A glutamine on one of the target's helices sits where the two chains of this antibody meet, within reach of side chains from both. The target is a DsrE/DsrF-like family protein from Bradyrhizobium, and the binder is an antibody Fv.

Target sequence: MVYHLSDAKKVNFVLGSIQNHIDGVGGPEHVTIALVIHGPALKAFHRAHANPDISKRVGDFSKDGVELAACGNTMKAQNVTLTDLLPGFANAERGGVVRLAKLQAQGYLYLRP

Starting binder: VH: EVQLVQSGAEVKKPGASVKVSCEASGYTFTSYLINWVRQATGQGPEWMGWMNPKSGITGYAQKFQGRVTLTGDTSISTAYMELSSLRSEDTAVYYCARLPLARGGGPILGLDLWGRGTLVTVSS VL: DIVMTQSPSILSASVGDRVTITCRASQTIGYRLAWYQQKPAEAPKLLIYKASKLQSGVPSRFSGSGSGTEFTLTISSLQPDDFGIYYCQQKFFDDINFGQGTKVEIK

Computed backbone of the complex, before any changes:
Amino acid sequence: MVYHLSDAKKVNFVLGSIQNHIDGVGGPEHVTIALVIHGPALKAFHRAHANPDISKRVGDFSKDGVELAACGNTMKAQNVTLTDLLPGFANAERGGVVRLAKLQAQGYLYLRP
Amino acid sequence: EVQLVQSGAEVKKPGASVKVSCEASGYTFTSYLINWVRQATGQGPEWMGWMNPKSGITGYAQKFQGRVTLTGDTSISTAYMELSSLRSEDTAVYYCARLPLARGGGPILGLDLWGRGTLVTVSS
Amino acid sequence: DIVMTQSPSILSASVGDRVTITCRASQTIGYRLAWYQQKPAEAPKLLIYKASKLQSGVPSRFSGSGSGTEFTLTISSLQPDDFGIYYCQQKFFDDINFGQGTKVEIK
Repeated sequence: MVYHLSDAKKVNFVLGSIQNHIDGVGGPEHVTIALVIHGPALKAFHRAHANPDISKRVGDFSKDGVELAACGNTMKAQNVTLTDLLPGFANAERGGVVRLAKLQAQGYLYLRP
Repeated sequence: EVQLVQSGAEVKKPGASVKVSCEASGYTFTSYLINWVRQATGQGPEWMGWMNPKSGITGYAQKFQGRVTLTGDTSISTAYMELSSLRSEDTAVYYCARLPLARGGGPILGLDLWGRGTLVTVSS
Repeated sequence: DIVMTQSPSILSASVGDRVTITCRASQTIGYRLAWYQQKPAEAPKLLIYKASKLQSGVPSRFSGSGSGTEFTLTISSLQPDDFGIYYCQQKFFDDINFGQGTKVEIK
């Protein structure tokens, strides 16, 4: 399953949806999840701006093996690198849409809560 | 009965290209990714890329970007790997291997079926 | 690139021994790890996927454990058929990386 997040107002809803998915299948080992973030929503995951709840949830997802991908074009627009983001992110250098397409080509089902 | 059958050994000169085929049988070709992995004598496996046989979408290892082309023909259940601008360092056994799709939380992380390999020798 | 480092490089053991091979990832990969056995002149054979899941047809003496950055393959009672080279493999993002291998030799 690949979750697509771009709207800053939906950050907590999407993170909650991912957690509910993991809990619903009985643990992270029973599902393969990626989260692709672009646009305004990415600011919530800057180290300088992330609140403690978001930081904890992202850390837990990283330990659970959730792929956390940040759109490279958004990172350039916000003038940040991976070290400016919460730990566990990868740079989708060719853009978030390209990463979404490649994940779906590998059998991920697309979801935009 | 479930197998990947690869084309035979090849000898090439530096600067040439090689195209290795991989024919799938006994399973639904379009339900798995085809990966290509090479292995030089005395070394560990080196991943080259994956290809979705249905869509033709690929992902290449950065080392091979621009030199490798992965394609498929669903009408004959066959995948192809073409490597251009060959060098002596490209001498290796080339494997095709399938990877289950990620859907349904299945085992997308294991190459569960491998071809026997194709030796490509690049010599002057 | 995620670098996968195996230890030891060579392991000599007797039939019946408990054998342990370690794989370390240069960054967290969760459970996205597989183990392979390769015998001379053969393709690698999948043993373990998702760090701990036994592939169909693989003997139960093989087991995998670990998550994050450290992973272990265990052979509970080494058999003569188990000699060869063992590789770990990750697929956390698009790329697949293998460890450098661990050769298991029977004394």

That glutamine is Gln106. Target residues carry no prefix, while H: and L: mark the binder's heavy and light chains, each numbered sequentially. Nothing here is measured: the structures are computed, and every effect on binding is a prediction model's judgement of the interface. Each design mutates the best one so far, the incumbent, and is compared with it.

## Design 1: L:R32N

L:Arg32, in CDR-L1, hydrogen bonds to Tyr108 and the backbones of Ile33 and Gly65. What happens when it becomes a shorter, neutral asparagine?

Result: Predicted affinity is higher, and this becomes the incumbent. L:Asn32 keeps only the Gly65 bond, while H:Gly106 and H:Ile108 gain backbone hydrogen bonds to Thr32. The smaller side chain may let CDR-H3 settle against that strand.

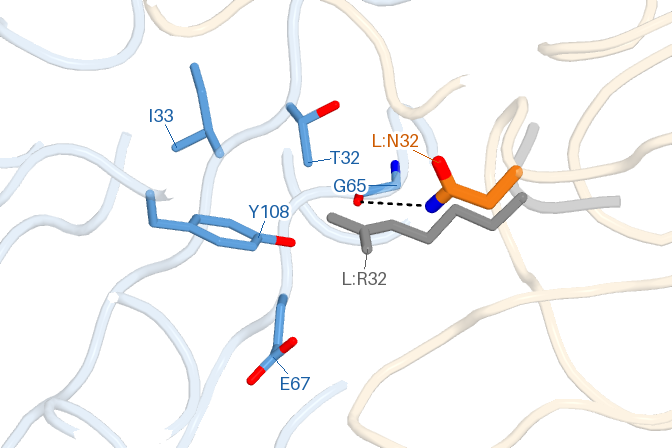
L:R32N near Thr32, Ile33, Gly65 and Tyr108, with the old side chain gray, the new one orange and target residues blue. Throughout, dashed lines are the polar contacts of just the one model drawn; the discussion ignores those that don't recur across predictions.

## Design 2: H:P107N and L:N32V

H:Pro107, in CDR-H3, rests against His30, and L:Asn32 bonds to the Gly65 backbone. How do asparagine and valine fare in their places?

Result: The pair is less likely to bind, by the model. H:Asn107 has no lasting contact, L:Val32 only grazes Gly65, and some backbone bonding to Thr32 goes. Valine's side chain cannot hydrogen bond, but either mutation could be responsible.

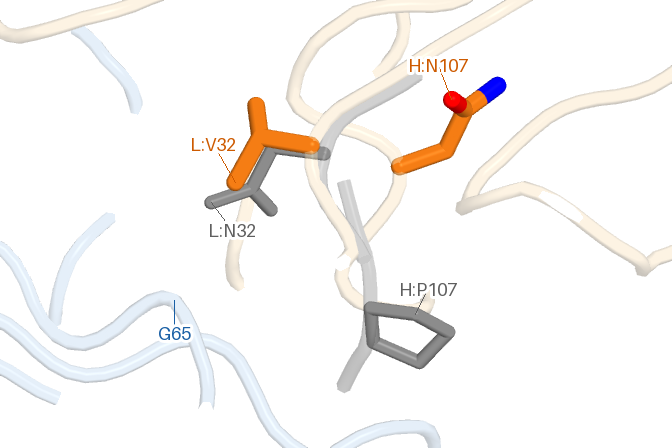
H:P107N and L:N32V with Gly65, the old binder overlaid on the new pose.

## Design 3: H:P107D and L:G30V

H:Pro107 lies against His30, while L:Gly30 in CDR-L1 skims Lys63, Asp64 and Gly65. What do an aspartate and a valine do here?

Result: Predicted affinity falls sharply. L:Val30 meets Gly65, but H:Asp107 leaves His30 and only brushes Thr32, and CDR-H3 loses backbone bonds there. Charge at H:107 or crowding at L:30 could explain it.

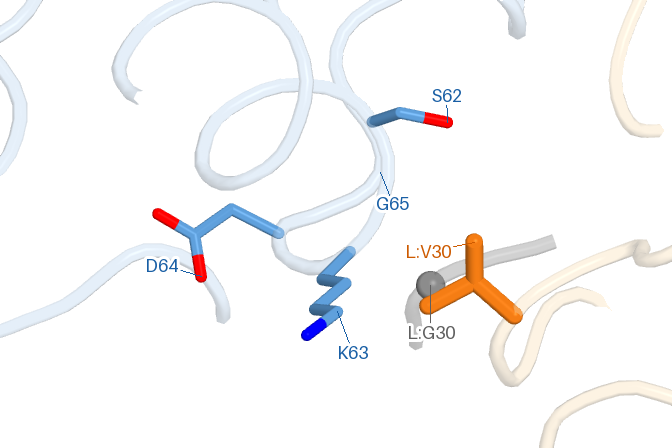
L:G30V beside Ser62, Lys63, Asp64 and Gly65.

## Design 4: H:N52L

H:Asn52, in CDR-H2, hydrogen bonds to the backbone of Ala105. How does leucine, similar in size but nonpolar, compare?

Result: By the model, binding is much less likely. Leucine touches Ala105 without the bond, and H:Trp50 and H:Ile57 lose their contact with that residue. The asparagine probably positions the whole loop against the helix.

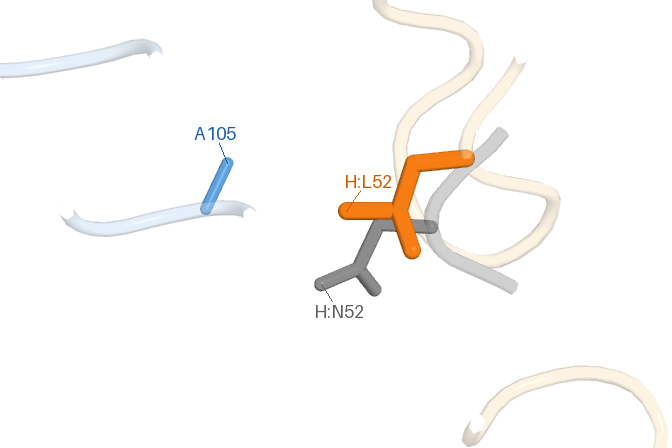
H:N52L next to Ala105.

## Design 5: L:F93L

L:Phe93, in CDR-L3, covers Glu67, Ala69, Ala90 and Arg99. Does it matter if the ring becomes a leucine?

Result: Predicted affinity is about the same, so the incumbent stays. Leucine reaches only Glu67 and Ala90, which suggests that a smaller hydrophobic side chain is enough here.

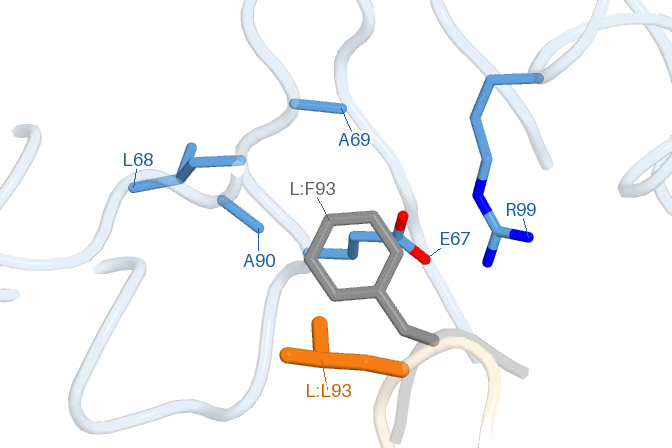
L:F93L among Glu67, Ala69, Ala90 and Arg99.

## Design 6: H:G104D and H:P107V

In CDR-H3, H:Gly104 brushes Leu109 and H:Pro107 contacts His30. What follows from aspartate at the first and valine at the second?

Result: This design is more likely to bind, by the model, and both mutations carry forward. H:Val107 keeps the His30 contact, H:Asp104 has no consistent partner, and L:Lys50 gains a hydrogen bond to Thr32. Valine may offer nonpolar contact with a less constrained backbone, though this pair cannot separate the two effects.

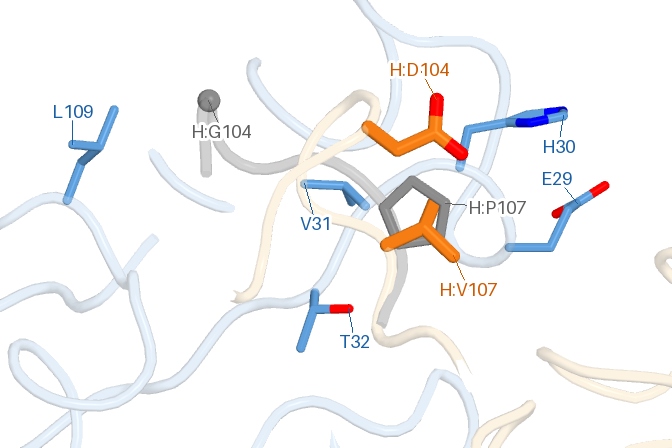
H:G104D and H:P107V near His30, Val31, Thr32 and Leu109.

## Design 7: H:A102V and H:I108P

H:Ala102 bonds backbone to backbone with Gln106 and touches Gly107 and Tyr108. H:Ile108 lies against Thr32 and bonds to it through its backbone. How does CDR-H3 respond to valine and proline at these sites?

Result: Predicted affinity hardly moves, and neither mutation is kept. H:Pro108 loses contact, while H:Val102 holds the Gln106 bond and reaches Thr32 and Tyr108. One change may offset the other.

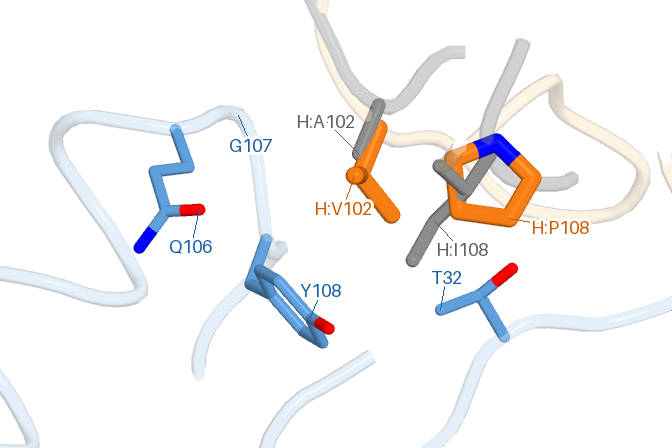
H:A102V and H:I108P with Thr32, Gln106, Gly107 and Tyr108.

## Design 8: L:Y31N and L:F92V

L:Tyr31 lies against Pro28 and Glu29, and L:Phe92 spans Gly65, Val66 and Glu67. What if both aromatic rings give way to smaller side chains?

Result: The model makes this design far less likely to bind. L:Asn31 only skims Asp64 and Gly65, L:Val92 retains just Glu67, and L:Lys50 loses Glu29 and Thr32. Lost surface coverage is the likely cost, though its division between the sites is unknown.

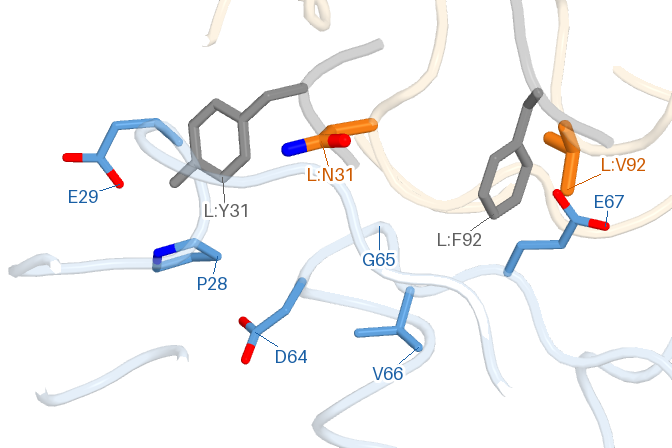
L:Y31N and L:F92V with Pro28, Glu29, Gly65, Val66 and Glu67.

## Design 9: H:R103Y and H:G105D

In the incumbent, H:Arg103 has no persistent contact and H:Gly105 grazes His30 and Val31. Do tyrosine and aspartate make a difference in this stretch of CDR-H3?

Result: Binding is about as likely as before, by the model, and the incumbent stands. H:Tyr103 brushes Gly107, H:Asp105 brushes His30, and H:Ala102 loses its Gln106 bond. Both new side chains seem to stay peripheral.

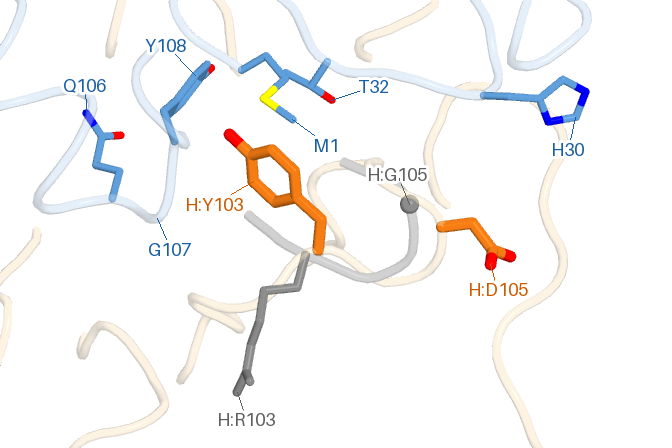
H:R103Y and H:G105D near His30, Thr32, Gln106 and Gly107.

## Design 10: H:L99Q

H:Leu99, at the base of CDR-H3, makes no regular contact with the target. Does a polar glutamine change anything?

Result: Predicted affinity rises, giving a new incumbent. H:Gln99 also stays off the target, but H:Arg103 now bonds to the Gly107 backbone and touches Leu109, and H:Ile57 meets Lys102. Some hydrogen bonds to Gln106 and Thr32 disappear. The contacts do not clearly explain the gain, which may come from a change in loop shape.

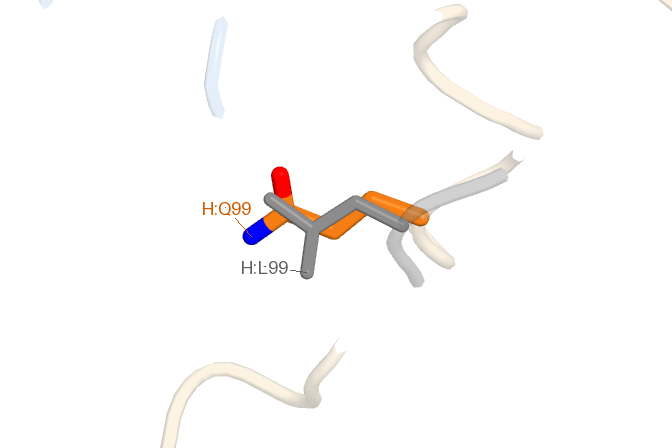
H:L99Q, with no target residue near enough to draw.

## Design 11: H:L101R

H:Leu101, in CDR-H3, sits against Gln106. What does a long, positively charged arginine do there?

Result: The model rates binding as less likely. Arginine still touches Gln106, but H:Arg103 loses Gly107 and Leu109. The extra length or charge may disturb the neighbouring part of the loop.

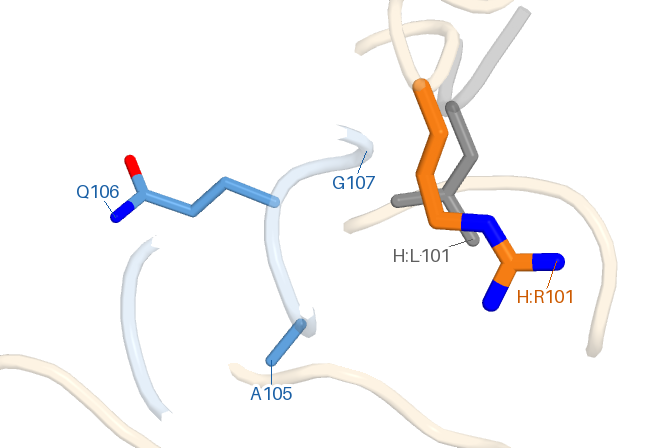
H:L101R beside Ala105, Gln106 and Gly107.

## Design 12: H:G106P

H:Gly106 forms a backbone-to-backbone hydrogen bond with Thr32. How does a rigid proline compare?

Result: Predicted affinity is lower. The Thr32 bond goes, proline only grazes His30, and H:Val107 loses its hold on that histidine, although H:Ala102 regains its Gln106 bond. Proline lacks a backbone NH and restricts the loop's shape, and either could spoil the pairing.

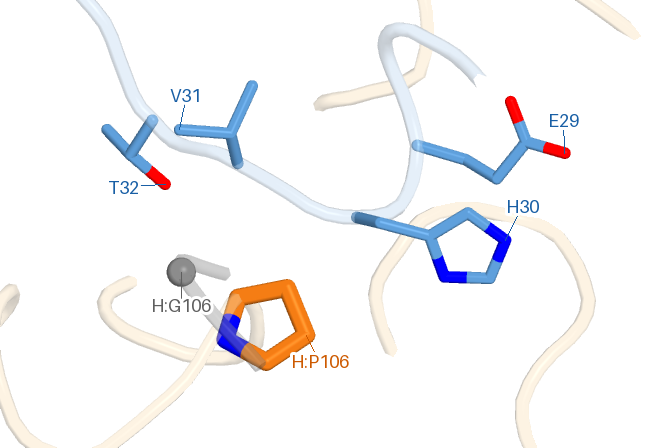
H:G106P near His30, Val31 and Thr32, the old binder overlaid on the new pose.

## Design 13: L:Y31K and L:K91W

L:Tyr31 contacts Pro28 and Glu29, while L:Lys91 in CDR-L3 hydrogen bonds to Gln106. What comes of lysine at the first and tryptophan at the second?

Result: Predicted affinity drops a long way. L:Lys31 shifts to Gly65, L:Trp91 finds no stable contact, and H:Arg103 lets go of Gly107 and Leu109. Losing the tyrosine's packing, the lysine's bond or both could account for it.

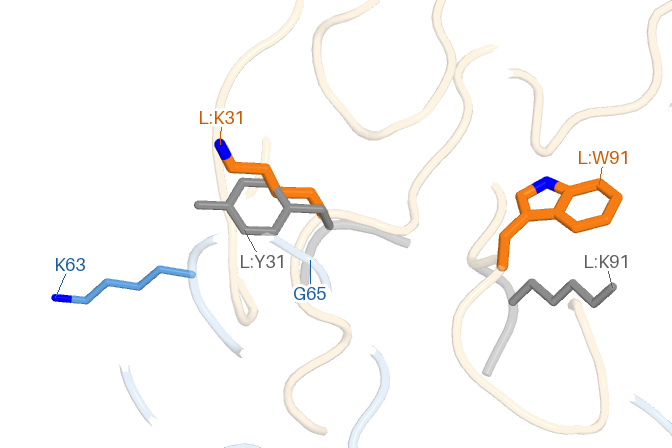
L:Y31K and L:K91W with Lys63 and Gly65, the old binder overlaid on the new pose.

## Design 14: H:V107P

H:Val107 now touches both His30 and Val31. What happens if the original proline returns, with H:Asp104 left in place?

Result: The reversion is less likely to bind, by the model. Proline makes no sustained contact here, and H:Arg103 loses its Gly107 bond. This isolates a benefit of valine in the present loop, probably through a better fit against His30 and Val31.

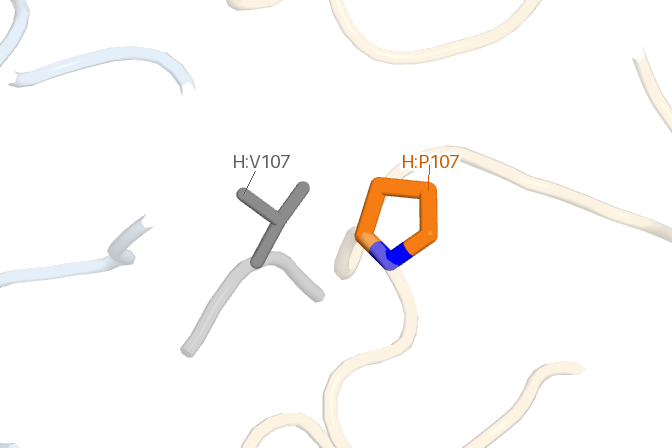
H:V107P, the old binder overlaid on the new pose, with no target residue near enough to draw.

## Design 15: L:I29Y and L:F92L

L:Ile29, in CDR-L1, just reaches Gly65, and L:Phe92 rests on Glu67. How do a larger tyrosine and a smaller leucine fare?

Result: Much lower predicted affinity leaves the incumbent in place. L:Tyr29 merely skims Ser62, Lys63 and Gly65, L:Leu92 loses contact, and H:Ile108 loses its Thr32 bond. As in design 8, the ring at L:92 may matter, but tyrosine could also distort CDR-L1.

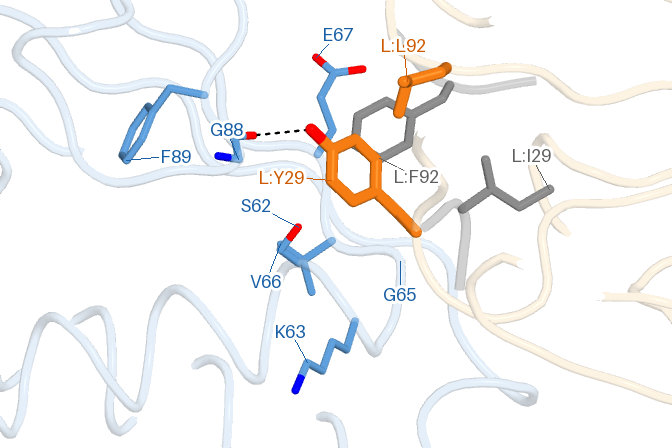
L:I29Y and L:F92L near Ser62, Lys63, Gly65 and Glu67.

## What the target wants

The best overall is design 10, which carries L:R32N, H:G104D, H:P107V and H:L99Q. Its predicted affinity is far higher than that of the starting binder, and the model is confident in its interface.

Final binder: VH: EVQLVQSGAEVKKPGASVKVSCEASGYTFTSYLINWVRQATGQGPEWMGWMNPKSGITGYAQKFQGRVTLTGDTSISTAYMELSSLRSEDTAVYYCARQPLARDGGVILGLDLWGRGTLVTVSS VL: DIVMTQSPSILSASVGDRVTITCRASQTIGYNLAWYQQKPAEAPKLLIYKASKLQSGVPSRFSGSGSGTEFTLTISSLQPDDFGIYYCQQKFFDDINFGQGTKVEIK

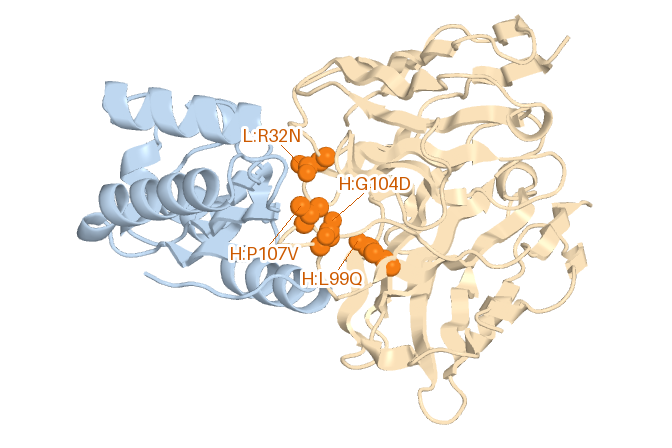
The final complex, target pale blue and binder pale orange, with side chains that differ from the start as orange spheres.

On the helix bearing Lys102, Ala105 and Gln106, the predictions favor nonpolar packing combined with well-placed hydrogen bonds. Asparagine at H:52 beats leucine, and leucine at H:101 beats arginine. H:Leu33, H:Trp50 and L:Lys91 also contact Gln106, and L:Asp94 forms a salt bridge with Arg99, though none of these is tested alone.

Along His30, Val31 and Thr32, the model prefers a CDR-H3 that can pair with the target's backbone, with glycine at H:106 and valine at H:107. Proline is disfavored at both, and the designs with asparagine or aspartate at H:107 also lose ground. Glutamine at H:99 helps without touching the target.

In the light chain, the predictions favor a short hydrogen-bonding side chain at L:32, facing Gly65, while L:93 tolerates leucine. They also suggest keeping the aromatic rings of L:Tyr31, against Pro28 and Glu29, and L:Phe92, against Glu67, and avoiding extra bulk at L:29, L:30 and L:91. That last advice rests on paired mutations, so it is less certain for any single position.